A binder for this site on 6-carboxy-5,6,7,8-tetrahydropterin synthase from Cytophagales faced a mixed chemical problem. Greasy phenylalanine, leucine and valine side chains lay among histidines, arginines and aspartates, so covering the surface meant displacing water from polar groups as well as oily ones.

The target sequence: MLSITKIFSFEAAHRISNYQGSCSRVHGHSYKIQITVTGKEIGEDDMLIDFKVLKDLVNESVIRQFDHSFILQRNAKNINDFSLLEQRVFWMDYEPTAERMVLWMVTELEKALPVSIYLRKIVLFETETSFVTWESVPHLK

The starting minibinder, 78 residues long: GEEERRLAEELEDELFELLKEGFRELKRTGDAEGVYDKYWEKAFDIMMKYARKGLDPEIIPPVYIEQKERAEKYVAAE

The two are predicted to dock like this:
């Protein structure tokens, strides 16, 4: 089945409250994400979706929210520590592990994509060697 | 300790110099939103550089605000 992948990057920092060792510290990452979409048929313009359209959707739905931000769980300690920079915090309901960030991306992208285009896969690299993969379940599509 | 103090002073100096450039650009262009976004990105990269070097991230927000205020006053007096 034909699919299209576009790669994005953003700079962000996060803090995970319960991680042993340096878990109370903010860690900055150069994140890389691969977004893979598919569809039932190629359109009249001979494209599944224009790469520029896909780029704009992902930038508005995901990148704009995370890029150059502190990504933090909404809790009393994080609110207290970052109150002076609240406008630059992206608040999450969960600890902002790579897994939770990807699941948030799935939710936002499924809302933003055209009806004819399906989200197939997200790969989020937290480092060059560590990444989380989400894949759609084929029998449910 | 002494290493953390040194890192904090270096961060202060880099942010001050950067943010002066930002306030000068604001004065010249009047594009508050554009200048703020541009210089926030640059400041964020600097702050993460120092966090990676071991500077305690809990001090970073107040340092940023302090240097922003300092730079604003400095440029206003130019």
């Amino acid at each position: 089945m034909l699919s299209i992948t576009k790669i994005f990057s953003f700079e962000a920092a996060h803090r995970i409250s319960n991680y042993q060792g340096s878990c109370s510290r903010v860690h900055g990452h150069s994140y890389k994400i691969q977004i893979t979409v598919t569809g039932k048929e190629i359109g009249e313009d001979d494209m599944l979706i224009d790469f520029k359209v896909l780029k704009d959707l992902v930038n508005e739905s995901v990148i704009r929210q995370f890029d150059h931000s502190f990504i933090l769980q909404r809790n009393a300690k994080n609110i207290n520590d970052f109150s002076l920079l609240e406008q630059r915090v992206f608040w999450m309901d969960y600890e902002p592990t790579a897994e939770r960030m990807v699941l948030w991306m799935v939710t936002e992208l499924e809302k933003a994509l055209p009806v004819s285009i399906y989200l197939r896969k997200i790969v989020l690299f937290e480092t060059e060697t560590s990444f989380v993969t989400w894949e759609s379940v084929p029998h449910l599509k | 300790g002494e290493e953390e103090r040194r890192l904090a002073e270096e961060l202060e100096d880099e942010l001050f110099e950067l943010l002066k450039e930002g306030f000068r650009e604001l004065k010249r262009t009047g594009d508050a939103e554009g200048v703020y976004d541009k210089y926030w990105e640059k400041a964020f990269d600097i702050m993460m550089k120092y966090a990676r070097k071991g500077l305690d991230p809990e001090i970073i927000p107040p340092v940023y605000i302090e240097q922003k205020e300092r730079a604003e006053k400095y440029v206003a007096a130019e």

Every structure and change in binding described here was computed, not measured. Each round modified the current lead, initially the starting design.

## Round 1: E58R and Y64R

Two substitutions were made in binder helix 3. E58 had formed salt bridges with target R15 and K77 while sitting near target D81, and Y64 had rested on target L85. The predicted outcome for binding was a decline. The variant could not be placed reliably. Reversing a charge and removing an aromatic contact could each have contributed.

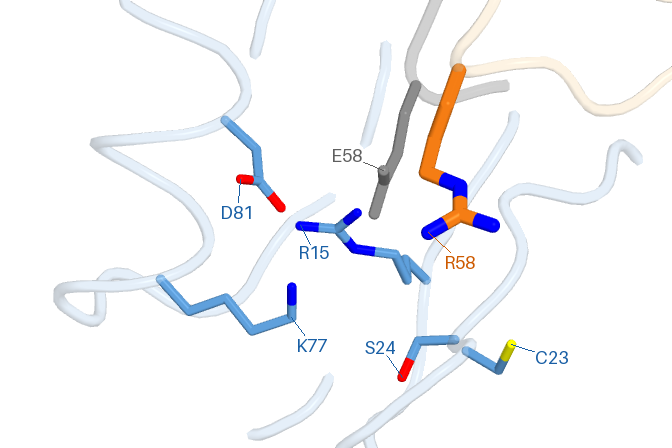
E58R, with the old side chain in gray, the new one in orange, and target residues including R15, K77 and D81 in blue. Throughout, dashed lines are the polar contacts of just the one model drawn; the discussion ignores those that don't recur across predictions.

## Round 2: F44T

F44, on binder helix 2, had lain against target E11, A12, H68, S69 and F70. The F44T variant was predicted to bind far less tightly than the current lead. No dependable pose emerged, but threonine was probably too small to cover the patch beneath the ring.

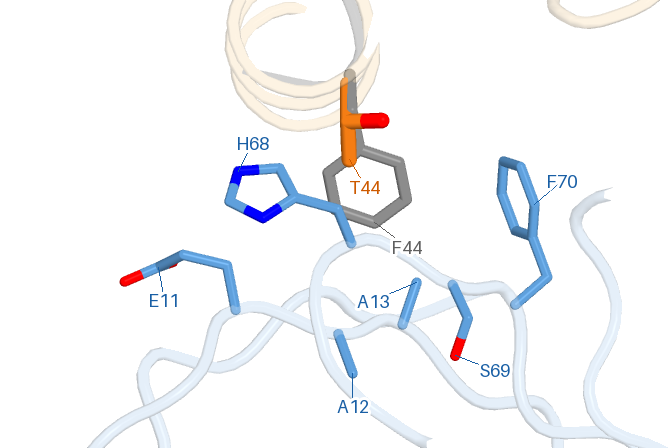
F44T overlaid on the lead's pose, with target E11, A12, A13, H68, S69 and F70.

## Round 3: W40E

W40E replaced a helix 2 tryptophan that had hydrogen-bonded to the target's H68 backbone and touched its F70, L85 and R88. Computed affinity fell steeply. The new contacts were uncertain, though glutamate lacks both the indole's broad face and its hydrogen-bond donor, a likely double cost.

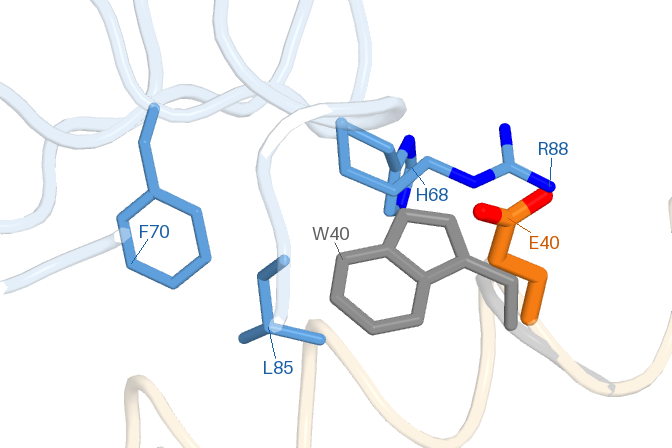
W40E overlaid on the lead's pose, with target H68, F70, L85 and R88.

## Round 4: G30D and M48A

G30, in a binder loop, had made no lasting target contact, while M48 on helix 2 had leaned on target A13 and F70. Compared with the current lead, G30D with M48A produced much looser predicted binding. The binder's position was unresolved. Alanine may have left a gap, or losing glycine may have strained the loop.

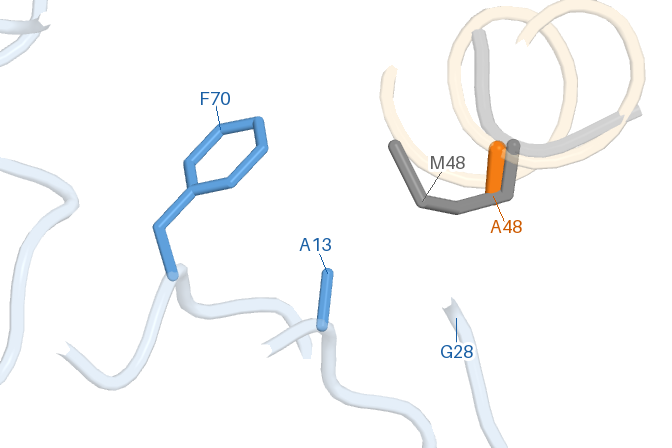
M48A superimposed on the lead's pose, near target A13, G28 and F70.

## Round 5: W40D and P61Y

W40D removed the indole from target H68, F70, L85 and R88, and P61Y replaced a helix 3 proline that had touched target F82 and L85. The result was a large predicted decline. No trustworthy arrangement was found. Losing tryptophan might have been enough, leaving the tyrosine's effect unknown.

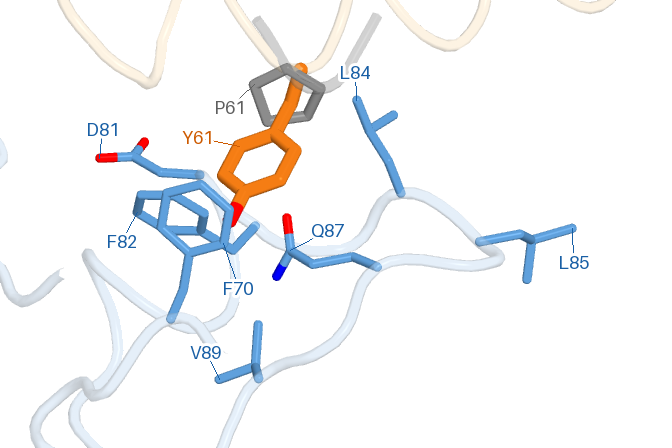
P61Y among target residues including D81, F82, L84 and L85.

## Round 6: W40Q and I65M

W40Q exchanged the same tryptophan for a neutral amide, while I65M altered a helix 3 contact with target L84 and L85. This variant was expected to bind far more weakly than the current lead. Its interface was poorly defined, and the pairing concealed each substitution's share.

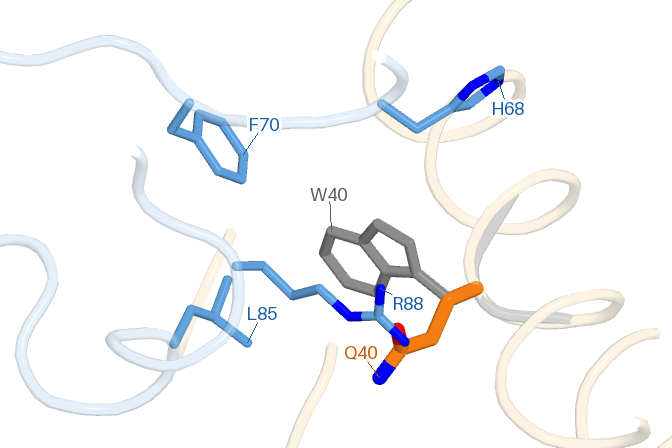
W40Q laid onto the lead's pose, beside target H68, F70, L85 and R88.

## Round 7: G54W and P57Y

The backbone of binder loop residue G54 had hydrogen-bonded to target R25, and P57 on helix 3 had met target R25 and V26. With G54W and P57Y, modelled affinity fell. The docking was uncertain. The loop may have needed glycine's flexibility, or either ring may have crowded the target.

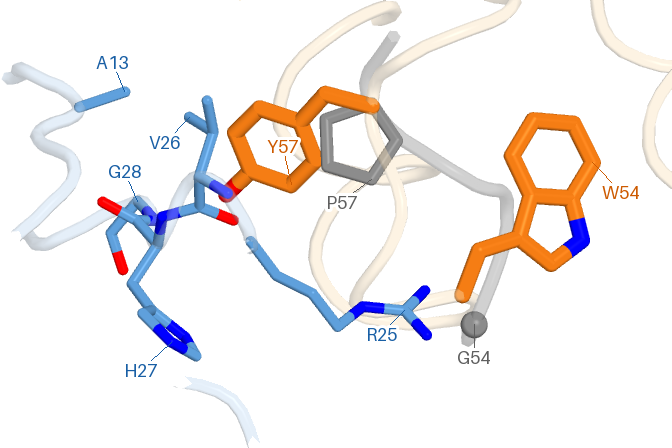
P57Y and G54W overlaid on the lead's pose, with target A13, R25, V26, H27 and G28.

## Round 8: M48H

M48H changed only the binder methionine that had touched target A13 and F70. It produced far looser predicted binding than the current lead. No contacts could be assigned with confidence, but a rigid, polar ring probably fitted poorly where a flexible, nonpolar chain had been.

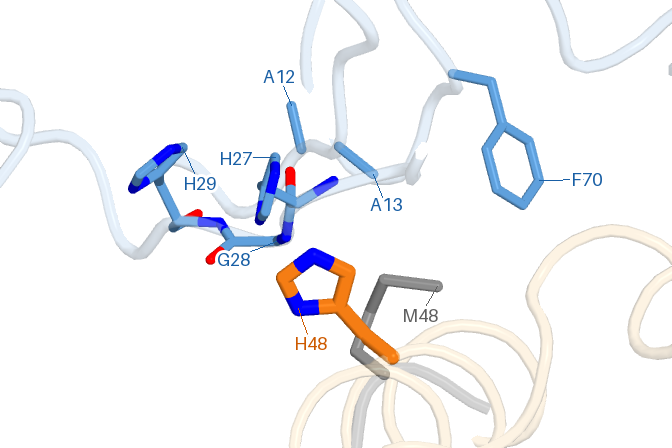
M48H superimposed on the lead's pose, with target residues including A13, G28, H29 and F70.

## Round 9: E41K

E41K reversed the charge of a helix 2 glutamate that had rested on target H68, close to the negative target D67. The predicted outcome was an improvement, and this variant became the current lead.

Lysine kept the H68 contact, while binder M48 gained packing against target G28 and binder E58 against target D81. No salt bridge to D67 appeared, so relief of charge repulsion was the likelier explanation.

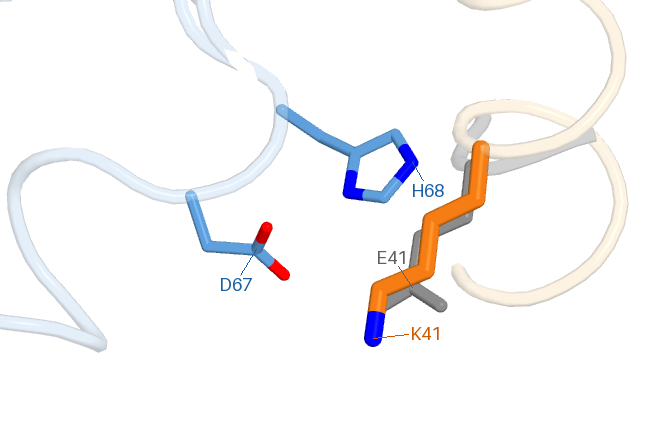
E41K beside target D67 and H68.

## Round 10: F44N

In the new lead, binder F44 had covered target A12, A13, H68, S69 and F70. The F44N variant was computed to bind much less tightly. It had no reliable placement, and like threonine, the small, polar asparagine presumably could not replace the ring's packing.

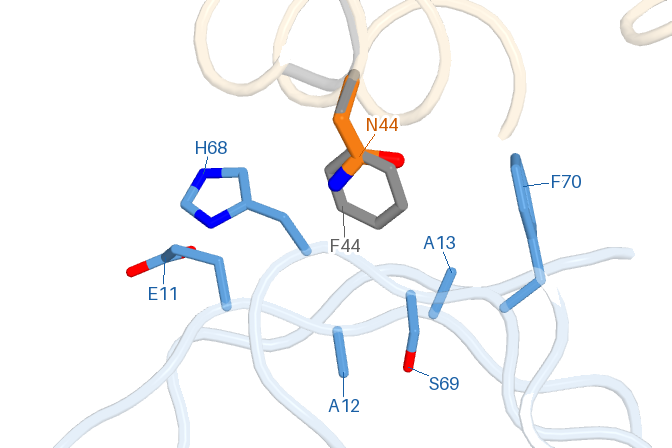
F44N laid onto the lead's pose, with target E11, A12, A13, H68, S69 and F70.

## Round 11: W40F

W40F put a smaller aromatic in place of the tryptophan that had bonded to the target's H68 backbone and contacted its F70, L85 and R88. Predicted affinity fell.

Phenylalanine retained only the R88 contact. Other interactions shifted too: binder M48 lost target G28 and F70, for example, while binder D37 gained a salt bridge to target R88. The loss was milder than with glutamate, suggesting that a ring helped but that tryptophan's reach and NH group also mattered.

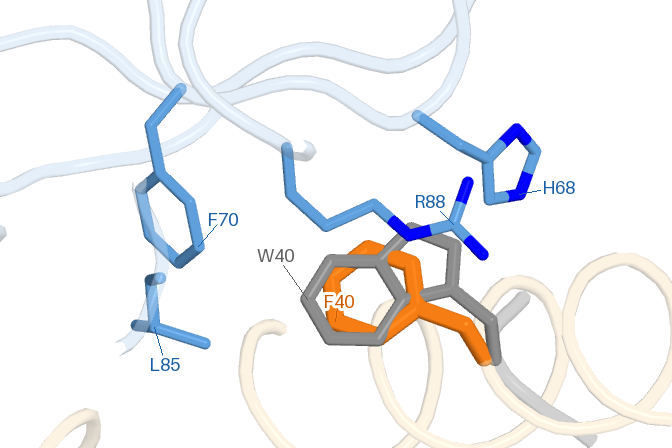
W40F with target H68, F70, L85 and R88.

## Round 12: W40Q and K41S

W40Q and K41S changed neighbouring binder residues that had both engaged target H68. Compared with the current lead, the pair produced far looser modelled binding. The pose was unclear. The missing indole was a plausible cause, and serine's effect could not be separated out.

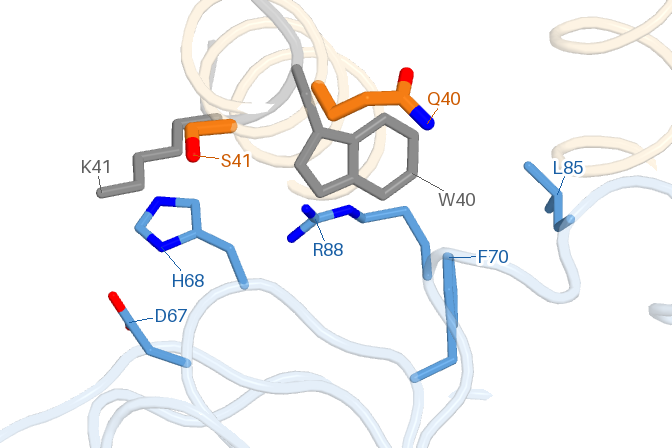
W40Q and K41S with target D67, H68, F70, L85 and R88.

## Round 13: W40Q

W40Q was made alone, taking the indole away from target H68, F70, L85 and R88 while keeping binder K41. The computed outcome was a large decline, with no convincing pose. This substitution was therefore damaging by itself. Glutamine can donate a hydrogen bond, so a donor without the aromatic surface was apparently insufficient.

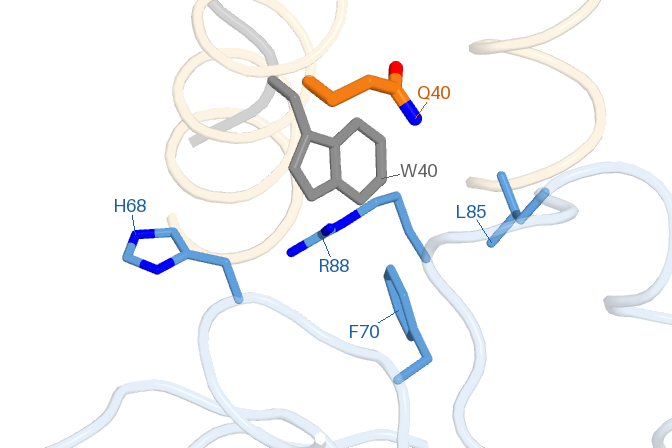
W40Q beside target H68, F70, L85 and R88.

## Round 14: A51M

A51, on binder helix 2, had only grazed target V26. The A51M variant was predicted to bind more tightly and became the current lead, carrying E41K with it.

Methionine reached target V26 and F70, probably filling space that alanine had left empty. That seemed to outweigh the contacts lost by binder F44, M48 and P57 with target A13, F70 and R25, respectively.

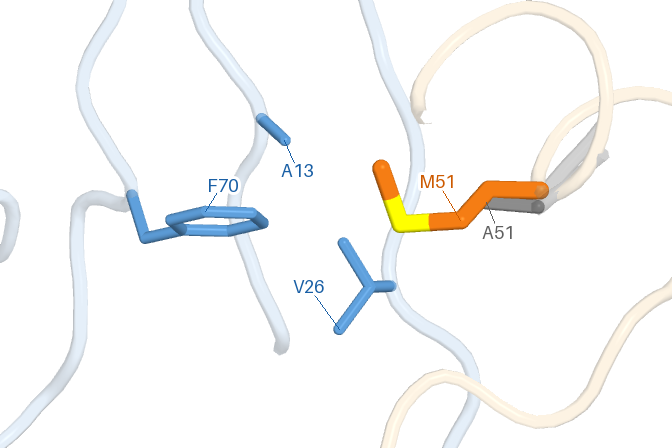
A51M with target A13, V26 and F70.

## Round 15: K41R

K41R modified the binder lysine that had rested on target H68. Predicted affinity held about steady, so lysine stayed. Arginine kept that packing, hydrogen-bonded to H68 and formed a salt bridge with target D67. The cost of shedding water and ordering a long side chain may have offset these bonds, consistent with the earlier gain coming from removing glutamate.

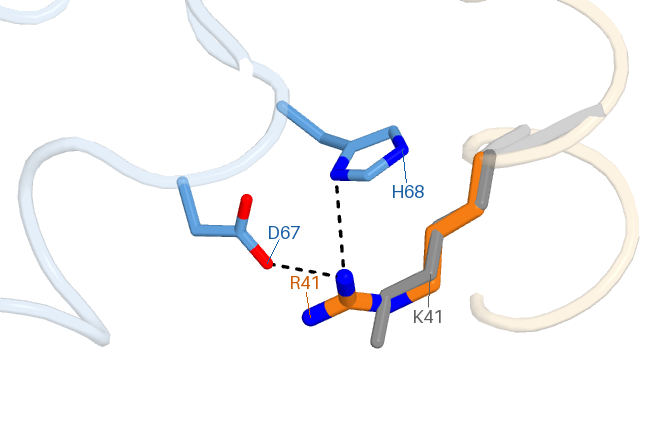
K41R beside target D67 and H68.

## Round 16: P57F and P61Q

On binder helix 3, P57 had touched target V26, and P61 had touched target F82 and L85. Together, P57F and P61Q produced far tighter predicted binding, and both joined the current lead.

F57 spanned target V26, F70, F82 and L85. Q61 hydrogen-bonded to the target backbone at D81, L84 and L85 and lay against both leucines. Among other shifts, binder D56 gained a salt bridge to target R25, while binder E58 lost its bridge to target K77. Added burial, new hydrogen bonds and a helix freed of two prolines could all have helped, but neither substitution was tested alone.

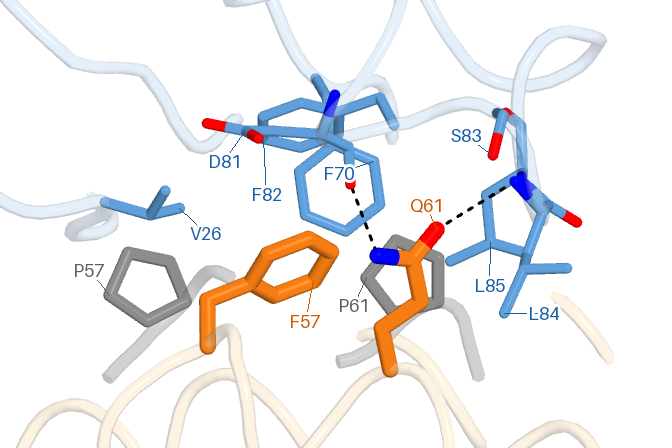
P61Q and P57F with target residues including V26, F70, D81, F82, L84 and L85.

## Round 17: F44V and F57Y

F44V replaced the binder ring covering target E11, A12, A13, H68, S69 and F70, and F57Y added a hydroxyl to the ring against target V26, F70, F82 and L85. Predicted binding declined sharply, and the pose became unreliable. Earlier results at position 44 made valine a likely cause, although burying the hydroxyl may also have been costly.

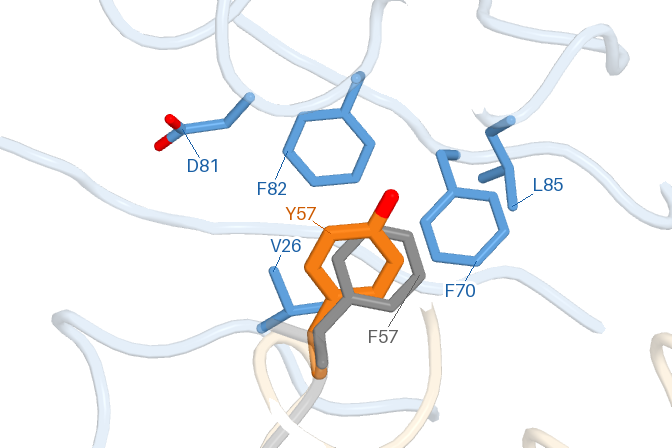
F57Y with target V26, F70, D81, F82 and L85.

## What this target wants

The best design came from round 16. It carried E41K, A51M, P57F and P61Q and was predicted to bind far more tightly than the start.

Its sequence: GEEERRLAEELEDELFELLKEGFRELKRTGDAEGVYDKYWKKAFDIMMKYMRKGLDFEIIQPVYIEQKERAEKYVAAE

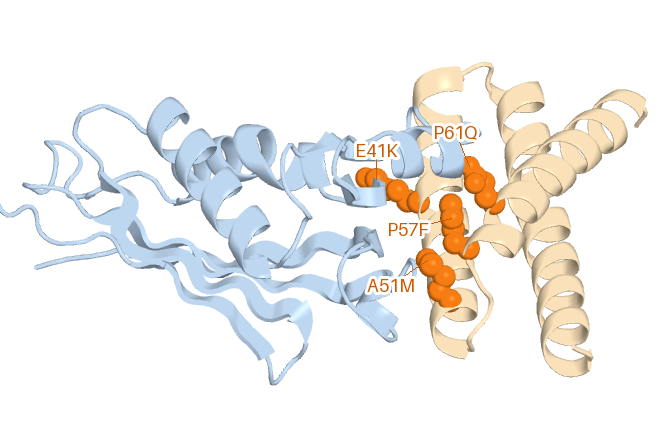
The whole final complex, with the target in pale blue, the binder in pale orange, and side chains that differ from the start as orange spheres.

The predictions favored two aromatic anchors on binder helix 2: tryptophan at 40, combining broad packing with a backbone hydrogen bond, and phenylalanine at 44, lying across the target's strands. They also favored flexible, nonpolar methionines at 48 and 51, and either lysine or arginine at 41. On helix 3, they preferred F57 and Q61 as a pair, one covering a hydrophobic cluster and the other bonding to the target backbone.

The choices to avoid, by the same predictions, were smaller or polar replacements for binder W40 and F44, histidine at binder position 48, and a negative charge facing target D67.